Engineer: The target is FMN reductase (NADPH) 2 from Rhizobiaceae, possibly just one domain of it.

Target sequence: MKVVVITGNLSRPSKTRAVADFMVDRVRASGNEASCWDLVDLHPHLGATVLPSSAAEIVKAALNDILASDVLVVGSPVYKASYTGLLKHLFDLVDMKALKGRYVIPFATGKASSHKPLVEASMEALFDFFEAQIHSRFIFALDEDFQNGALSENLRALVDRELDAARRAVSP

Starting minibinder, 69 residues: DSSPYYDNYSSVPSKDYDEALERAVEAYRSGMSPEAARALFAAALIASGADYVDDDDLWLLDYYIRRLR

In silico complex, binder last:
């Protein structure tokens, strides 16, 4: 099983990237392949890309990883009630049929639970367009879920439960 | 995280943020003007530790108020 994690953070350190790094570590610890990309990895090439065929090699590598994944994890900080615009741009480069039936786990990080319904709706709309299999529970991490730049024990346990549930759903 | 985007740690605990928002929405529902509800929300966030209240915070209040019309 190959898990690819994509996060929409535009800088580091990032709470959103910290969740992704933990997920990668947990997937690898279970004997599965995992990789992670954030928008810092793709800068400045993603923003300069108009067409998939003209993408720089690093952007093509991320797109190929997405296409090769068994489970796609997509996370973003909440920006303007949504996920980040460059994250949307990355998915604009993905063919409309490429993610049909792909198991997708969306997550977001934000400062207040009141943001969750808005970013959840926008992320679900994106992956509903792709006809992906969206994981039944939306992971939303608050500032309080991080301690000294690391995930709290409660957030670690939540993420482990959702990764385990996704693994069972993909390979019953 | 020094990004101009909202991936920074908040100075207001999420529970206090949510309660401030909820109270401002209820004040509007009880007849307070949108402008007064925005002022109430901003004051509550500052009292809870915010250094300032930005347009995204006020937009979120306006979003929930619009759902009541």
């Amino acid at each position: 099983m190959k898990v690819v994690v994509i996060t929409g953070n535009l800088s580091r350190p990032s709470k959103t990237r910290a969740v992704a790094d933990f997920m990668v570590d947990r997937v690898r610890a279970s004997g599965n392949e995992a990789s992670c990309w954030d928008l810092v990895d793709l800068h400045p090439h993603l923003g300069a890309t108009v067409l998939p065929s003209s993408a720089a090699e690093i952007v093509k590598a991320a797109l190929n990883d997405i296409l090769a994944s068994d489970v796609l994890v997509v996370g973003s900080p909440v920006y303007k009630a949504s996920y980040t615009g460059l994250l949307k741009h990355l998915f604009d480069l993905v063919d409309m049929k490429a993610l049909k039936g792909r198991y997708v786990i969306p997550f977001a990080t934000g400062k207040a639970s009141s943001h969750k319904p808005l970013v959840e709706a926008s992320m679900e709309a994106l992956f509903d367009f792709f006809e992906a299999q969206i994981h039944s529970r939306f992971i939303f991490a608050l500032d309080e879920d991080f301690q000294n730049g690391a995930l709290s024990e409660n957030l670690r346990a939540l993420v482990d439960r959702e990764l385990d549930a996704a693994r069972r759903a993909v390979s019953p | 995280d020094s990004s101009p985007y909202y991936d920074n740690y908040s100075s207001v605990p999420s529970k206090d943020y949510d309660e401030a928002l909820e109270r401002a929405v209820e004040a509007y529902r009880s007849g307070m003007s949108p402008e007064a509800a925005r002022a109430l929300f901003a004051a509550a966030l500052i009292a809870s530790g915010a250094d300032y209240v930005d347009d995204d915070d006020l937009w979120l209040l306006d979003y929930y108020i619009r759902r009541l019309r």

How does the starting design sit on the target?

Analyst: It has no reliable placement. Every structure here is computed, and every gain, loss or tie is likewise an estimate rather than a measurement.

Engineer: What happens when the binder takes N to L at position 8, Y to F at position 9 and P to D at position 13, all in a loop, plus L to D at position 60 in helix 3?

Analyst: Predicted affinity decreases. Neither design has a dependable pose, so contacts cannot explain why, and no single change can be blamed. The start remains the working design.

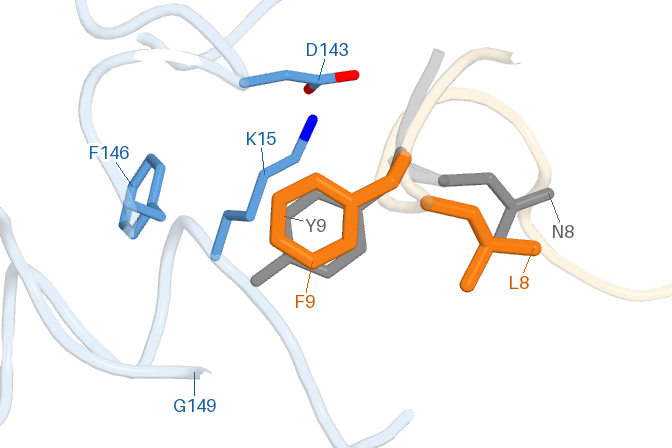
N to L at position 8 and Y to F at position 9, with old side chains gray, new ones orange, and target K15, D143, F146 and G149 blue. Here and below, any dashes link polar atoms that lie close in one sampled model; the text goes by what most predictions agree on, which may be fewer bonds.

Engineer: And Y to M at position 64, in helix 3?

Analyst: Predicted affinity holds about level. A flexible side chain replaces an aromatic one, but the binder's placement stays uncertain. Y64 stays.

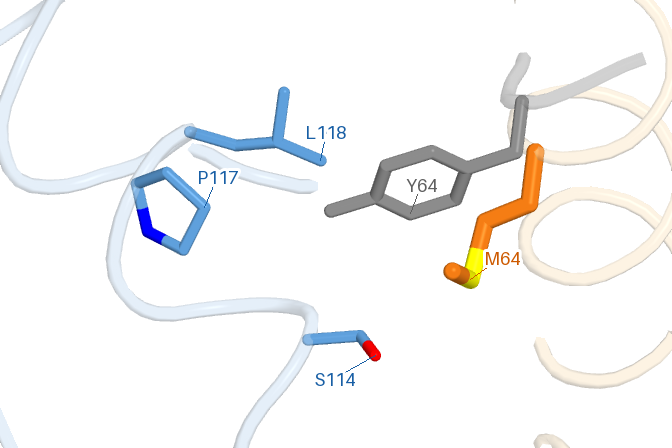
Y to M at position 64, with target S114, P117 and L118.

Engineer: What about D to N at position 1?

Analyst: It is expected to make little difference. Removing a negative charge from the tip of the opening loop leaves the pose unresolved, and the change is not kept.

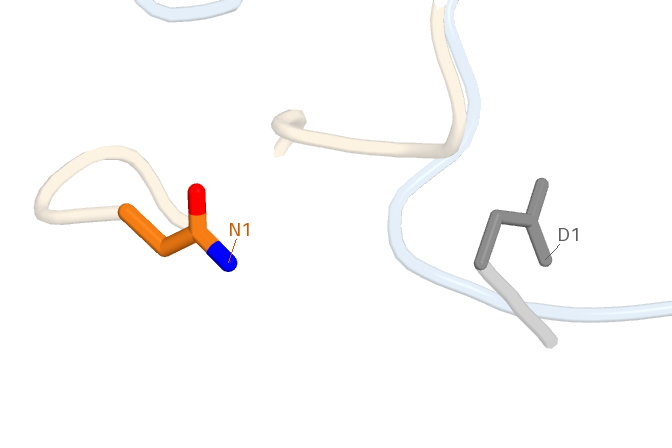
D to N at position 1, with the old binder laid onto the new pose and no target residue close enough to draw.

Engineer: How does L to Y at position 60 fare?

Analyst: Predicted affinity increases greatly. The previously unplaced binder now has a defined pose, with Y60 in helix 3 resting against target A81 and H115. Tyrosine's broad ring plausibly spans the small alanine and the histidine ring better than leucine can. This becomes the working design.

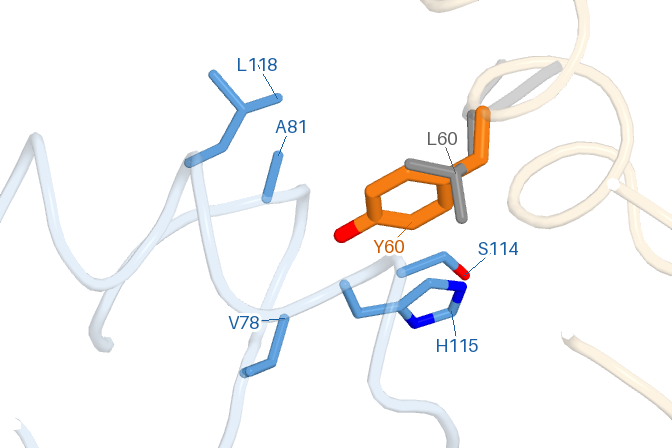
L to Y at position 60, with target V78, A81, S114, H115 and L118.

Engineer: On that background, what does Y to P at position 6 do?

Analyst: It is expected to hurt. Neither residue keeps a steady contact with the target, but binder N8 loses its backbone hydrogen bond to target K15, and binder Y9 comes off target F146. Proline restricts the backbone, so it may bend this loop out of the shape its neighbours need. Y6 stays.

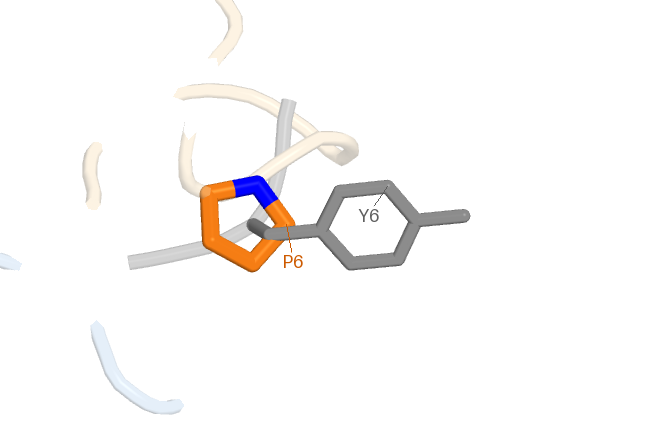
Y to P at position 6, with no target residue close enough to draw.

Engineer: And S to A at position 48, in helix 2?

Analyst: Predicted affinity decreases. Position 48 has no lasting target contact either way, yet binder N8 loses its backbone hydrogen bond to target K15, and binder Y9 leaves target D143 and F146. The contacts do not explain how removing this hydroxyl affects the loop. The change is dropped.

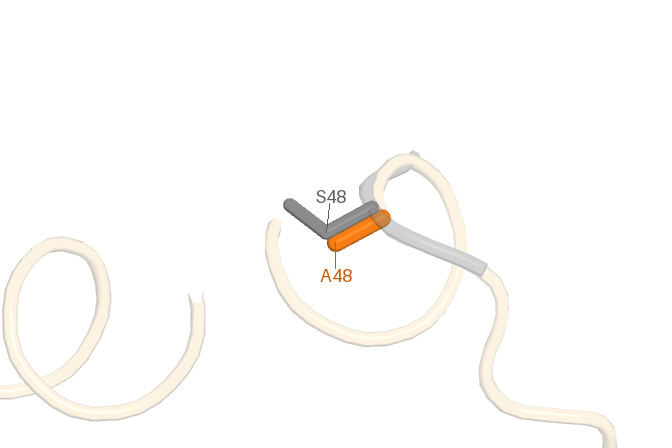
S to A at position 48, with no target residue in drawing range.

Engineer: What comes of combining P to Q at position 4, K to E at position 15, A to D at position 36 and R to Q at position 67?

Analyst: Together they are expected to help. In the binder's loop, P4 lies against target Y79, whereas Q4 hydrogen bonds to target K80. Binder D18 also gains contact with target A112. Binder positions 15, 36 and 67, in helices 1, 2 and 3 respectively, have no steady target contact before or after, though each change makes the binder more negative. That may suit a site bearing several lysines, and the new hydrogen bond may contribute, but the credit cannot be divided. All four enter the working design.

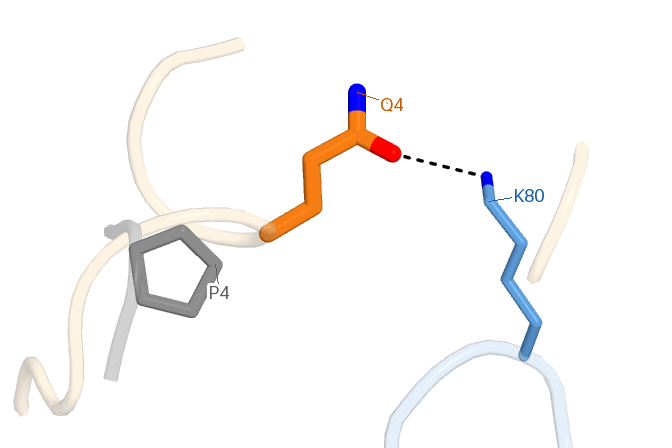
P to Q at position 4, with target K80 and the old binder laid onto the new pose.

Engineer: What about D to N at position 7, Y to R at position 9, D to Y at position 18 and Y to D at position 63?

Analyst: Predicted affinity decreases sharply, and the binder can no longer be placed reliably. In the working design, loop residue D7 forms a salt bridge with target K15 and hydrogen bonds to target S14 and the backbone of K15 and T16. Binder Y9 lies against target K15, D143 and F146. Binder D18, in helix 1, hydrogen bonds to target S113 and S114, and binder Y63, in helix 3, covers target L118.

The changes remove carboxylates suited to backbone amides, put a positive charge near a lysine, and offer a leucine a charged partner. Any of these could matter, and none is kept.

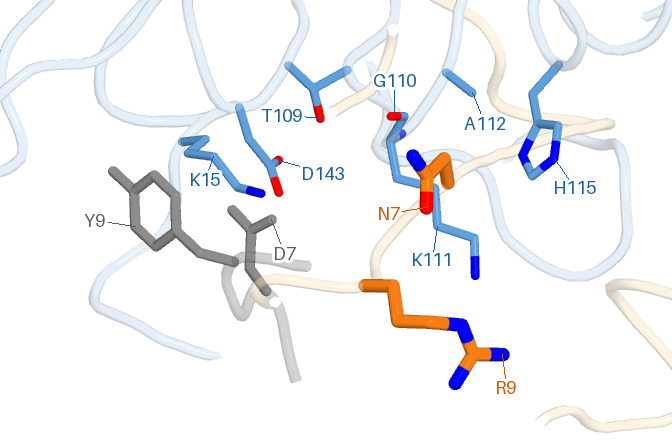
D to N at position 7 and Y to R at position 9, laid onto the earlier pose, with target residues including K15, K111 and D143.

Engineer: What does Y to L at position 60 do in the working design?

Analyst: It is expected to hurt badly. Leucine still meets target H115 and reaches L118, but gives up tyrosine's contact with A81. The hydrogen bonds from binder Q4 to target K80 and from binder Y17 to target H115 also disappear, suggesting that the ring helps seat the wider interface. Y60 stays.

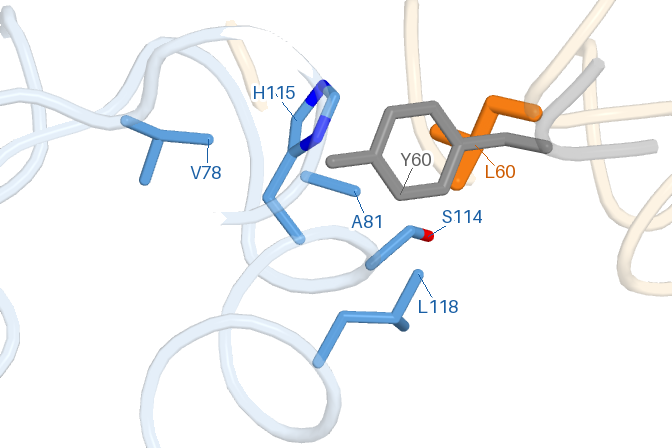
Y to L at position 60, with target V78, A81, S114, H115 and L118.

Engineer: And Y to T at position 60?

Analyst: Predicted affinity decreases steeply. The fit against target A81 and H115 gives way to an uncertain pose. Threonine has a hydroxyl but is short and branched, so this result and the leucine one both point to the ring's size and shape. The working design is unchanged.

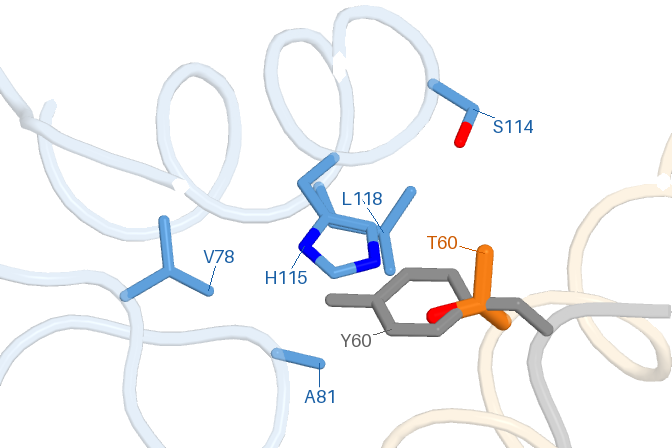
Y to T at position 60, with target V78, A81, S114, H115 and L118.

Engineer: How does D to I at position 7 fare?

Analyst: It is expected to hurt. Aspartate's salt bridge and hydrogen bonds around target S14, K15 and T16 are replaced by isoleucine leaning on target P13. The binder shifts, and its Q4, Y5 and D18 lose their respective contacts with target K80, Y79 and A112. A hydrocarbon cannot pair with lysine's charge or with backbone amides, which probably accounts for the loss. D7 stays.

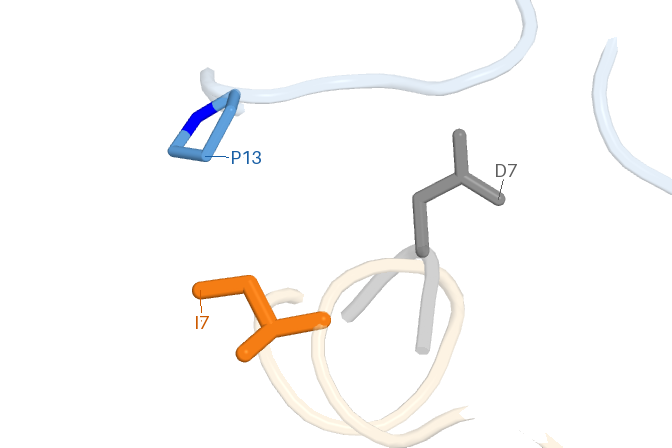
D to I at position 7, with target P13 and the old binder laid onto the new pose.

Engineer: What about S to N at position 30, in helix 1?

Analyst: Predicted affinity is essentially unchanged. Both residues are small and polar, and neither engages the target consistently. The working design keeps S30.

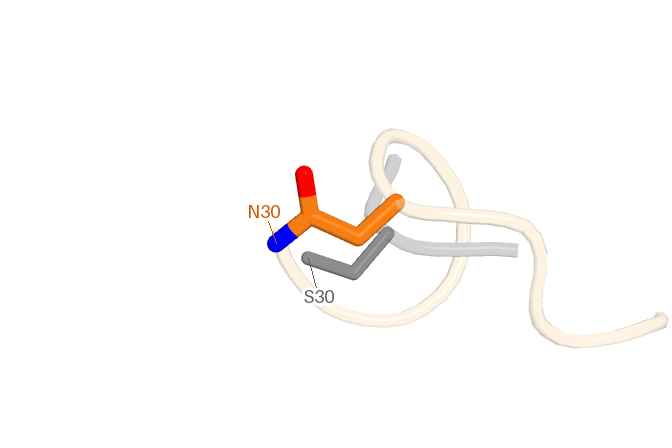
S to N at position 30, with no target residue close enough to draw.

Engineer: And S to P at position 11, in the binder's loop?

Analyst: The expected effect is about neutral. Neither residue holds a target contact, and the loop seems to tolerate proline better here than at position 6. The change is not carried forward.

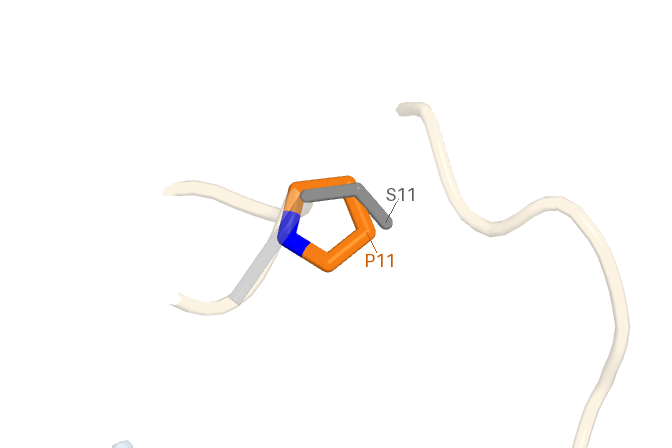
S to P at position 11, with no target residue in drawing range.

Engineer: What does L to H at position 21, in helix 1, do?

Analyst: It brings a large decrease in predicted affinity. Leucine only grazes target S114, while histidine presses against it. New hydrogen bonds link binder D7, S14 and D18 to target T16, the K111 backbone and S113, respectively. However, binder Y17 loses both its hydrogen bond and its packing with target H115, and binder D18 loses its bond to the target S114 backbone. Those losses may outweigh the gains, so new contacts alone are a poor guide. L21 stays.

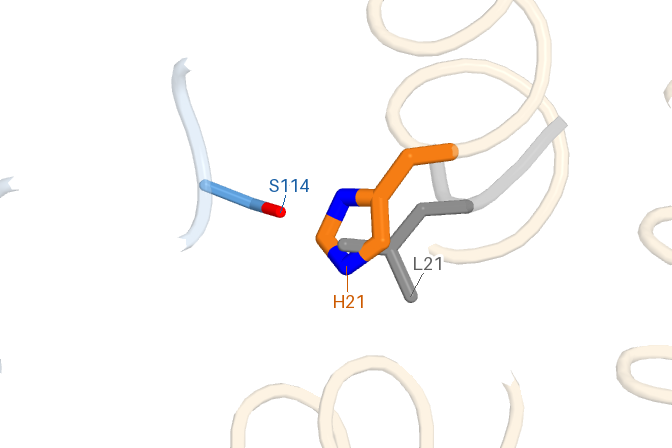
L to H at position 21, with target S114.

Engineer: What if the binder takes P to S at position 13, S to A at position 48, Y to E at position 52 and Y to L at position 60?

Analyst: That set is expected to hurt greatly. Loop position 13 only brushes target E144 either way, while position 48 and loop position 52 have no steady target contact. L60 retains target H115 but loses A81. Binder S10 also leaves target K111, and binder Y17 lets go of target H115. The changes at 48 and 60 each lower predicted affinity alone, the latter greatly, so they are likely contributors. None of the four is kept.

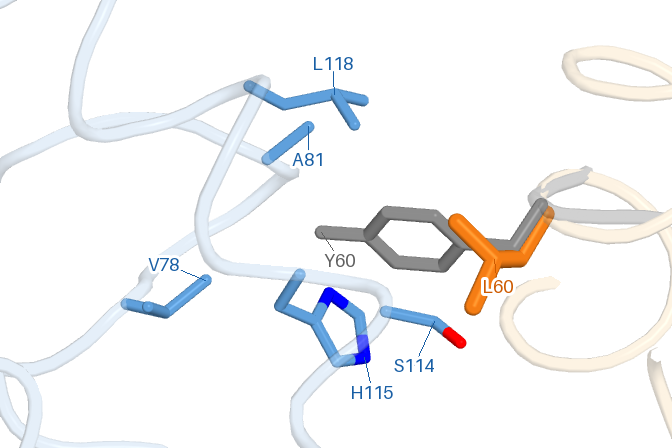
Y to L at position 60, with target V78, A81, S114, H115 and L118.

Engineer: Which design comes out best overall?

Analyst: The one carrying L to Y at position 60, P to Q at position 4, K to E at position 15, A to D at position 36 and R to Q at position 67. Its predicted affinity is far above the start's, and its interface is modelled with confidence.

Final sequence: DSSQYYDNYSSVPSEDYDEALERAVEAYRSGMSPEDARALFAAALIASGADYVDDDDLWYLDYYIRQLR

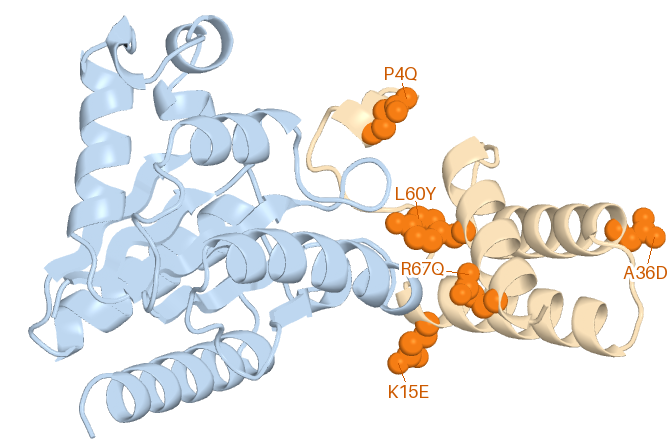
The whole final complex, with the target pale blue, the binder pale orange and side chains that differ from the start as orange spheres.

Engineer: So what does this target want from a binder?

Analyst: The predictions most clearly favor tyrosine at binder position 60, against target A81 and H115, and aspartate at position 7, facing target S14, K15 and T16.

Other modelled contacts are not tested singly. In the binder's loop, polar Q4 bonds to target K80 and aromatic Y9 meets target F146. In helix 1, Y17 engages target H115 and acidic D18 bonds to target S113 and S114. In helix 3, D57 pairs with target K111, while the rings of W59 and Y63 cover target L118.

The predictions disfavor leucine or threonine at binder position 60, isoleucine at 7 and histidine at 21. They also favor keeping binder Y6 over proline and S48 over alanine, even though neither position steadily touches the target.